Target, a transposase from Streptomycetaceae (possibly a single domain of it): MAVEFVGIDPNTDRDHCPTVWADAEAQEILLQGWKPSPETQTECEGSSPANGPVPDSEAIVRIPARMIPMIREACDAVERAQLR

Starting nanobody: QVQLVESGGGLVQAGGSLRLSCAASGFTSEIKFMHWYRQAPGKEREWVAAISRKSGYTHYADSVKGRFTISRDNAKNTVYLQMNSLKPEDTAVYYCNVQTVDSSRRFGEYWGQGTQVTVSS

The predicted pose of the binder on its target:
């Protein structure tokens, strides 16, 4: 089952385009976002109950609040697929 | 033929209200998200508000939050912007933007021609 596009940053500049997808088969949300500053990375790692720093296989991304409607629709799409 | 037609702009005194409309017609792809943008003279276009067509989820730019309300009428494929407590800095051309996904999962994005809002004093 293919990854389904849900929404892209409501954009005045396409070079900086956070994006959200739904993968209903995998039961996942996929996010493209901006890389955080090292300071933000450190703050997130310091406040997380997870062990150690973020590993190379994982990432923190920044998503602007204007993407909230799209993230919510992606969440709904994954949840609807679960109920089937 | 795809069209987005904005209306409802005009001249209004500070503290007043206007209601903008954007009628979408001719779309064969599914409309997913509808937005308002604005552009003041000499400035870059800025995002104002978004609404999801299906669930009606909304978000607003900080500069308009609490004063502007985005809404939609899915039966008419129309999006609205209720603008209250208008300020001179709200003076701009307001643009409707619609984002679609077709049956082949391809993204489409469409812009209206804009409607002028002028807030005096």
């Amino acid at each position: 089952m293919a990854v389904e596009f849900v929404g892209i940053d409501p954009n005045t500049d396409r070079d900086h385009c956070p994006t959200v997808w739904a993968d209903a088969e995998a039961q996942e949300i996929l996010l493209q976002g901006w890389k955080p500053s090292p300071e933000t990375q450190t703050e997130c790692e310091g406040s997380s109950p997870a062990n150690g720093p973020v590993p190379d296989s994982e990432a923190i991304v920044r998503i602007p609040a204007r993407m909230i409607p799209m993230i919510r629709e992606a969440c709904d799409a994954v949840e609807r697929a679960q109920l089937r | 033929q795809v069209q987005l037609v904005e209306s409802g702009g005009g001249l209004v005194q500070a503290g007043g209200s206007l209601r903008l409309s954007c009628a979408a017609s001719g779309f064969t792809s599914e409309i997913k998200f509808m937005h308002w943008y604005r552009q003041a003279p000499g400035k870059e276009r800025e995002w104002v508000a978004a609404i999801s067509r299906k669930s009606g989820y909304t978000h607003y730019a900080d500069s308009v939050k609490g004063r502007f309300t985005i809404s939609r009428d899915n039966a008419k494929n129309t999006v609205y912007l209720q603008m209250n407590s208008l300020k001179p800095e709200d003076t701009a051309v307001y643009y409707c933007n619609v984002q679609t996904v077709d049956s082949s999962r391809r993204f489409g994005e469409y812009w209206g021609q804009g409607t002028q809002v002028t807030v005096s004093s």

The site combines a helical face of the target, including P69, R72, E73 and D76, with an N-terminal strand and loop, including F5, I8 and P10. Numbering is sequential along each chain and follows no antibody scheme. Structures and outcomes here are all computed, and none is measured. Each mutant is compared with the parent sequence, the best design so far, and replaces it only by ranking higher.

Problem. In the binder's CDR2, Y57 lies against target P69, R72, E73 and D76 and hydrogen-bonds to D76. What does Y57→N do?

Solution. The mutant ranks far lower, and no reliable binding pose emerges. Asparagine is probably too short to replace the ring along the helix.

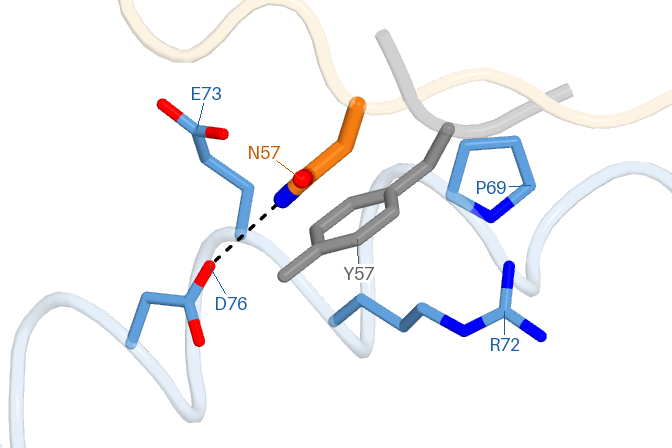
Y57→N near target P69, R72, E73 and D76, with the old side chain gray, the new one orange and target residues blue. Dashes in these pictures mark polar contacts in a single prediction; the discussion ignores those that don't recur across predictions.

Problem. R105 in CDR3 only grazes target A2 and V3. How does R105→K fare?

Solution. The ranking is essentially unchanged. Lysine forms a salt bridge with target E4, but this brings no evident benefit.

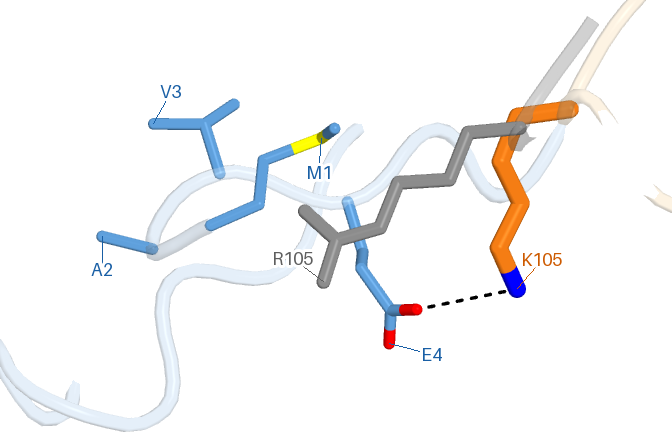
R105→K with target M1, A2, V3 and E4.

Problem. K54 in CDR2 sits near another positive charge, target R80. What follows from K54→Y?

Solution. The predicted effect is negative. Tyrosine makes only glancing contact with target E73, while binder R105 gains a hydrogen bond to the backbone of target M1. With the like-charge pairing gone, these contacts do not explain the decline.

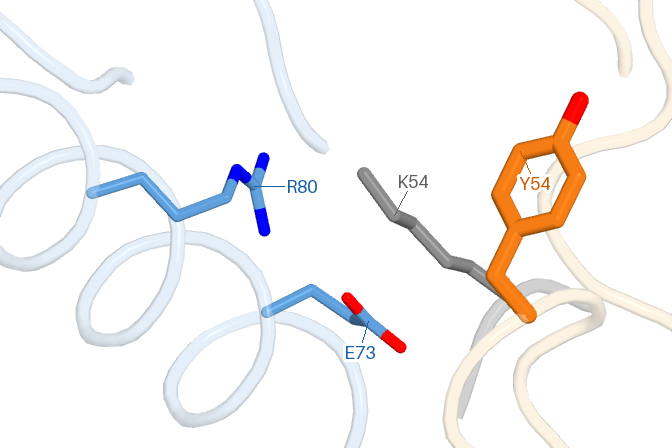
K54→Y with target E73 and R80.

Problem. G56 in CDR2 lightly brushes target E73. What is expected of G56→H?

Solution. It is expected to reduce affinity greatly, and the binder cannot be placed with confidence. The loop may depend on glycine's small size or backbone freedom.

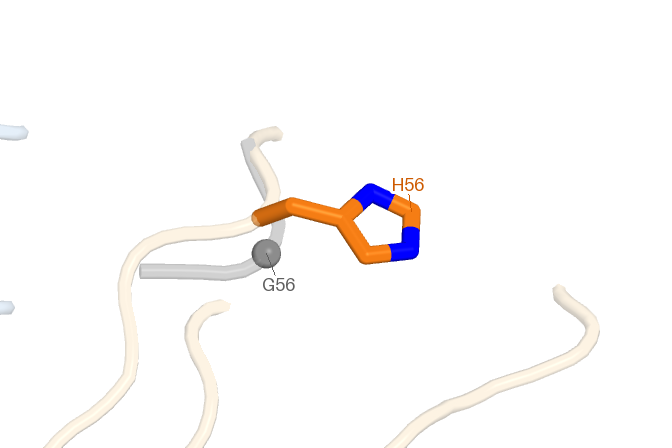
G56→H, with no target residue near enough to draw.

Problem. E109 in CDR3 forms a salt bridge with target R14. How does E109→S compare?

Solution. It ranks higher and becomes the parent sequence. Serine has no lasting target contact, but hydrogen bonds appear from binder Y37 to target N11 and from binder Q99 to the backbone of target I8. The smaller residue may let the binder settle better against this segment.

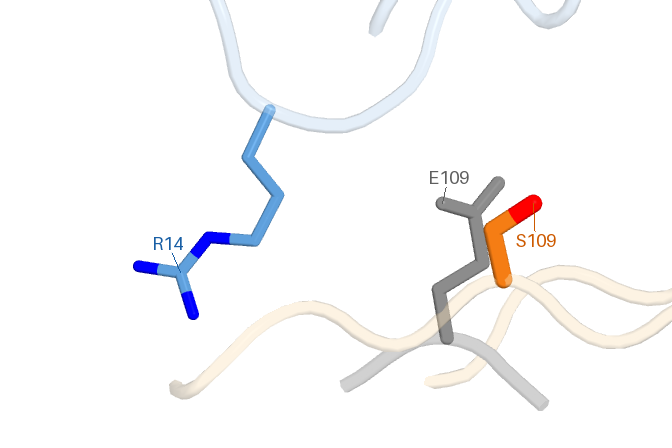
E109→S with target R14.

Problem. Binder Y57 still covers the target helix and bonds to its D76. What happens with Y57→Q?

Solution. The predicted effect is strongly negative, with no dependable pose. Glutamine is longer than asparagine, yet a flexible amide seems no substitute for a broad ring.

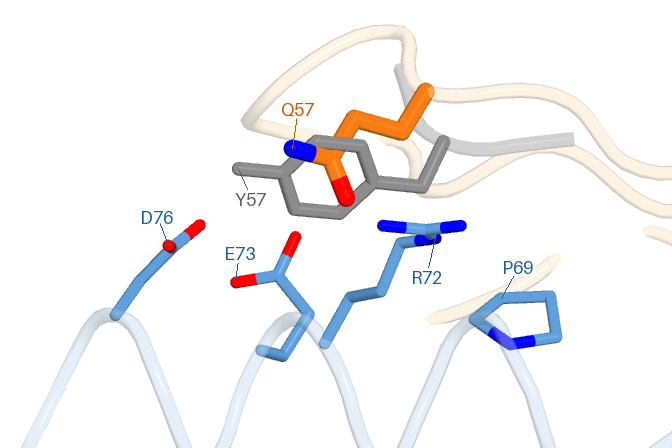
Y57→Q with target P69, R72, E73 and D76.

Problem. Binder G56 has only marginal contact with target E73. Where does G56→L rank?

Solution. It ranks lower. Leucine also just skims E73, and hydrogen bonds are lost from binder S55 to target E73 and from binder Y37 to the backbone of target N11. A side chain here plausibly disturbs how the binder sits.

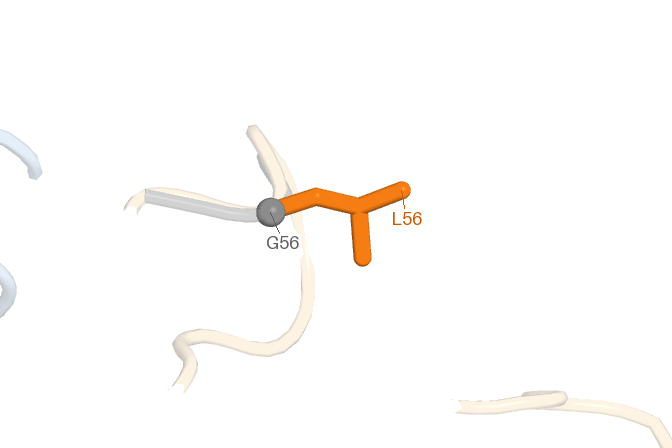
G56→L, with no target residue within drawing range.

Problem. S52 in CDR2 rests against target E73 and hydrogen-bonds to it. What is the effect of S52→R?

Solution. Predicted affinity is sharply reduced, and no convincing pose is found. Although arginine complements the charge of E73, it is probably too large for this position.

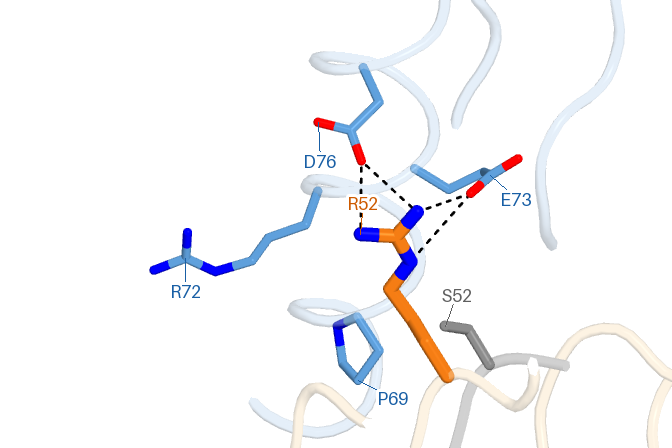
S52→R with target P69, R72, E73 and D76.

Problem. F107 in CDR3 contacts target F5, I8 and R14. What does F107→Y change?

Solution. This mutation is expected to enhance affinity and is carried forward. Tyrosine stays against F5 and I8 but leaves R14, and binder Y37 loses its hydrogen bond to the backbone of target N11. The contacts offer no clear reason for the gain.

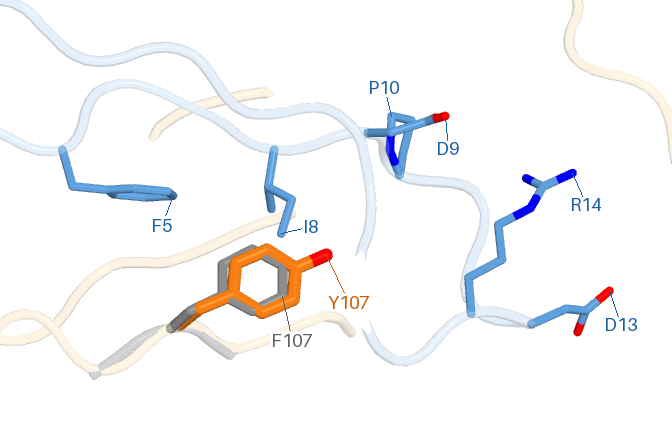
F107→Y with target F5, I8, D9, P10, D13 and R14.

Problem. Binder R105 now makes faint contact with target M1, V3 and E4. How does R105→K fare in this parent sequence?

Solution. The predicted effect is neutral. Lysine holds no consistent target contact, suggesting that this position is peripheral.

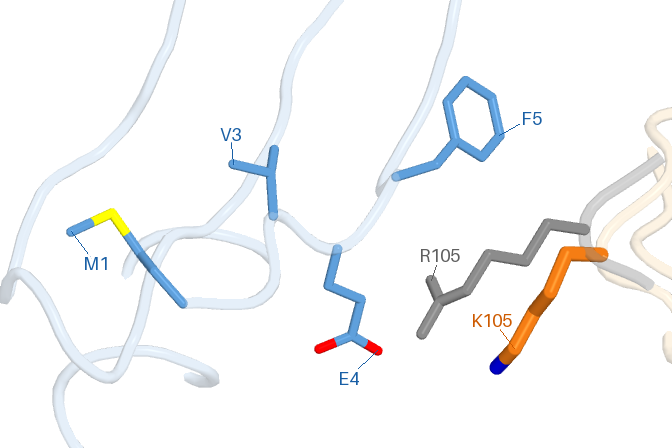
R105→K with target M1, V3, E4 and F5.

Problem. S55 in CDR2 hydrogen-bonds to target E73 through both backbone and side chain. What results from S55→G?

Solution. The mutant ranks lower. Only the backbone bond survives, so the likely cost is the hydroxyl that helps hold the carboxylate.

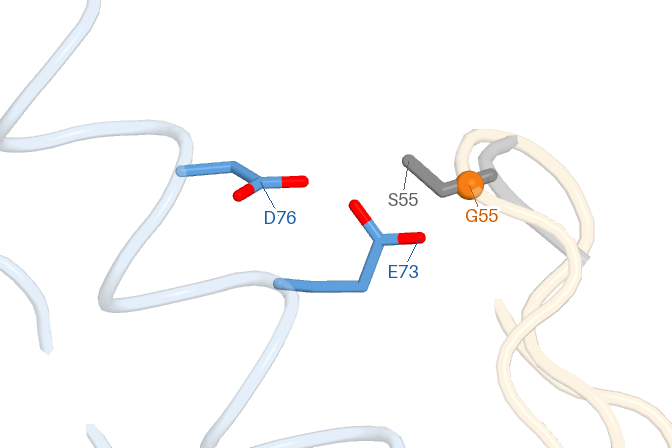
S55→G with target E73 and D76.

Problem. Binder S52 touches and hydrogen-bonds to target E73. How does S52→T compare?

Solution. Threonine is expected to reduce affinity. It keeps both interactions and also reaches target P69, but binder F33 loses contact with target P69 and E73 while gaining G7. The added methyl group may displace that ring.

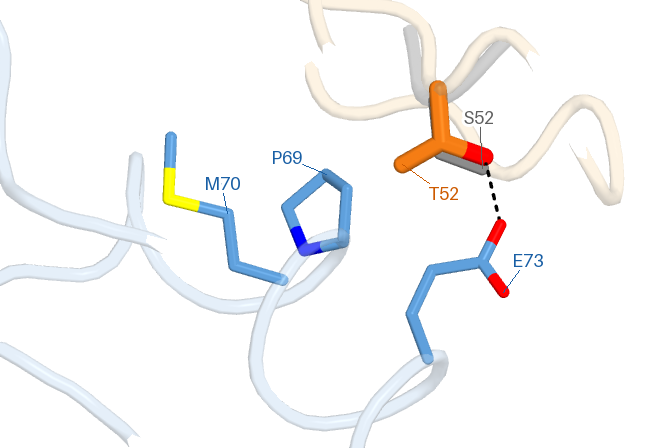
S52→T with target P69, M70 and E73.

Problem. Binder Y107 sits against target F5 and I8. What does Y107→L do?

Solution. The mutant ranks far lower. Leucine touches the same residues, so the contacts alone do not explain it. A flat aromatic ring may fit this patch better than a branched chain.

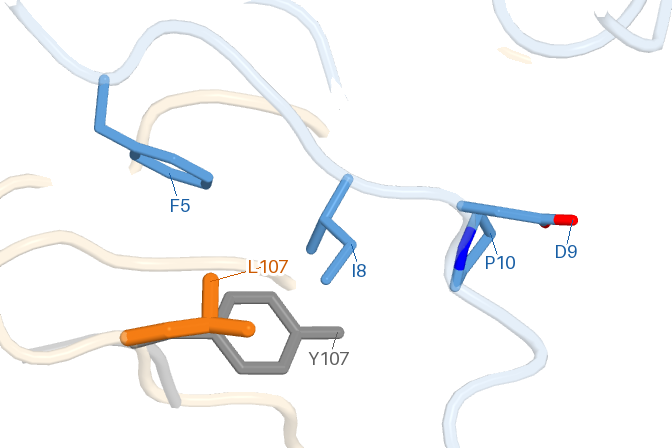
Y107→L with target F5, I8, D9 and P10.

Problem. F33 in CDR1 nestles among target V6, P69, M70 and E73. What is predicted for F33→Y?

Solution. Little change in affinity is expected, and the parent sequence stays. Tyrosine hydrogen-bonds to the backbone of V6 but loses P69, while binder Y107 picks up target T12. The gains and loss may cancel.

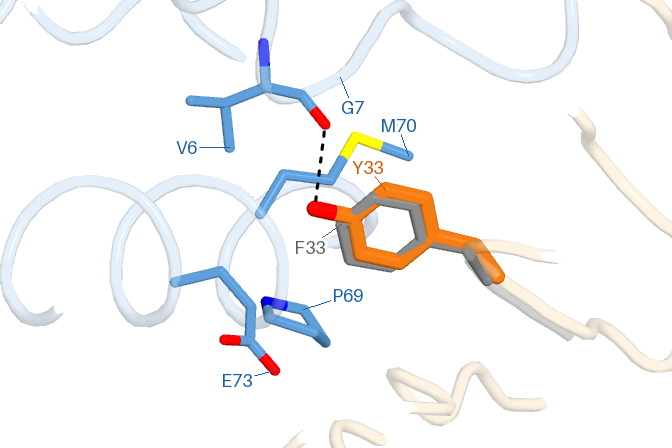
F33→Y with target V6, G7, P69, M70 and E73.

Problem. Binder Y57 retains its helix contacts and its bond to target D76. With E109→S/F107→Y in place, what does Y57→N do?

Solution. Again the predicted effect is strongly negative and the pose uncertain. The CDR3 mutations apparently cannot compensate for losing this tyrosine.

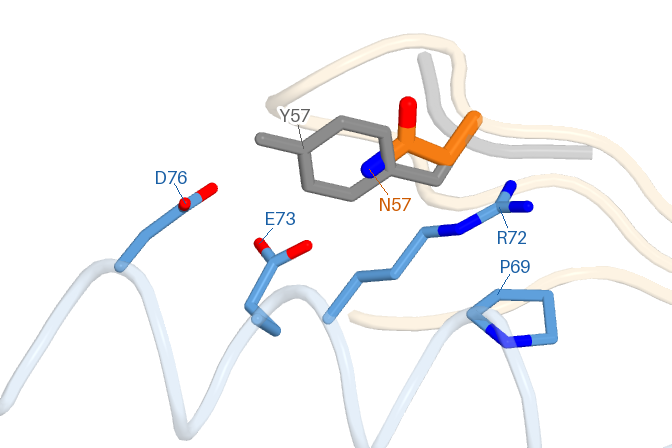
Y57→N with target P69, R72, E73 and D76.

Problem. N97 in CDR3 scarcely reaches target P10. Where does N97→F rank?

Solution. It ranks higher and joins the parent sequence. Phenylalanine presses against P10, and binder Y37 gains a hydrogen bond to that proline's backbone. Aromatic faces pair well with proline rings, which probably contributes.

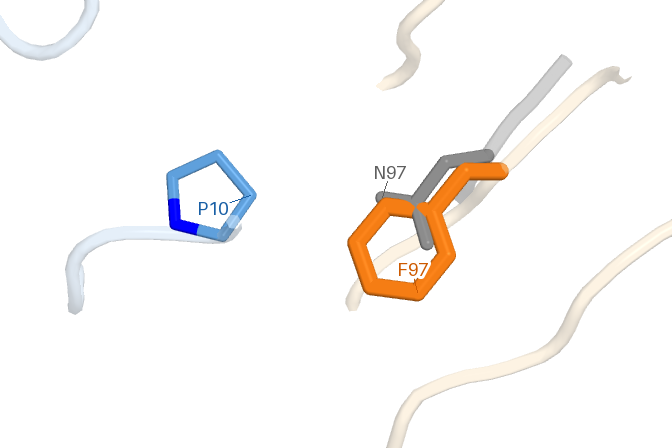
N97→F with target P10.

Problem. V101 in CDR3 leans on target F5. What follows from V101→L?

Solution. The two designs rank about equally, so valine stays. Leucine makes the same contact, and either aliphatic side chain appears adequate.

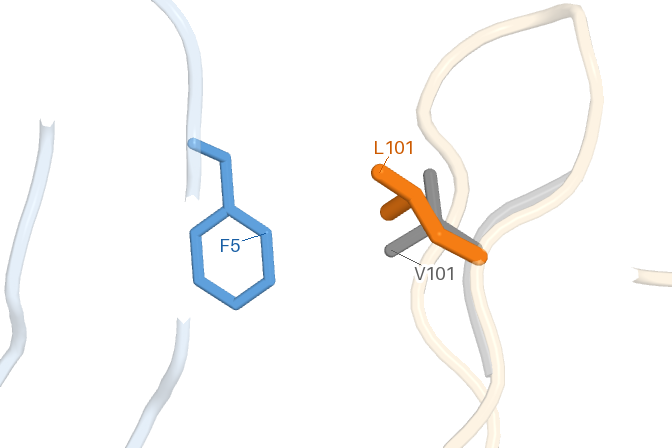
V101→L with target F5.

Problem. Binder Y57 spans target P69, R72, E73 and D76, hydrogen-bonding to D76. How does Y57→I fare?

Solution. The predicted effect is negative. Isoleucine keeps P69, R72 and E73 but loses D76 entirely. Its milder penalty, compared with the amides, suggests that nonpolar surface supplies part of tyrosine's value and reaching D76 adds more.

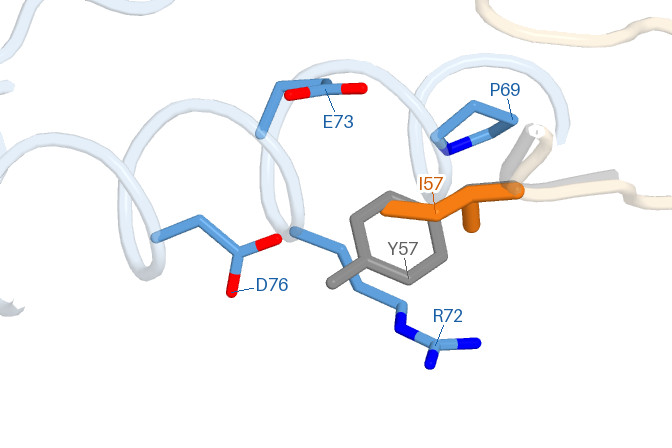
Y57→I with target P69, R72, E73 and D76.

The best design carries N97→F/F107→Y/E109→S and ranks far higher than the start, with moderate confidence in its predicted interface.

Final sequence: QVQLVESGGGLVQAGGSLRLSCAASGFTSEIKFMHWYRQAPGKEREWVAAISRKSGYTHYADSVKGRFTISRDNAKNTVYLQMNSLKPEDTAVYYCFVQTVDSSRRYGSYWGQGTQVTVSS

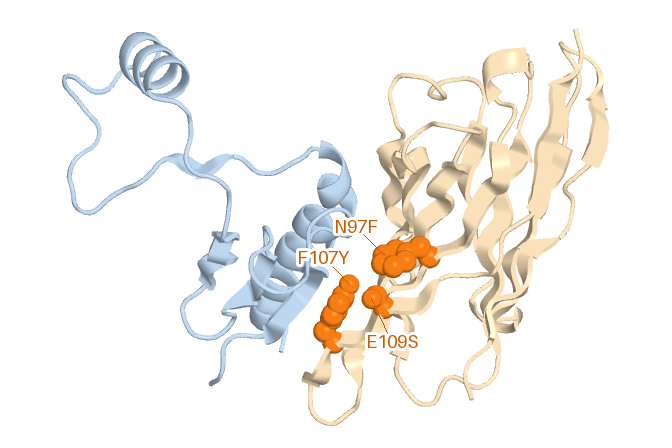
The final complex, with the target pale blue, the binder pale orange and side chains that differ from the start as orange spheres.

On the target's helical face, the predictions favor the original CDR2: Y57 to cover the helix and bond to target D76, small hydroxyl-bearing S52 and S55 to hold target E73, and glycine at 56. Binder position 33 bridges helix and strand with either phenylalanine or tyrosine. Along the N-terminal segment, they favor binder F97 against target P10, an aromatic at 107, preferably tyrosine, against target F5 and I8, and valine or leucine at 101. Serine is preferred at binder position 109 despite the lost salt bridge. In the binder, they disfavor extra bulk at 52 or 56, tyrosine at 54, loss of the hydroxyl at 55, and giving up the ring at 57 or 107.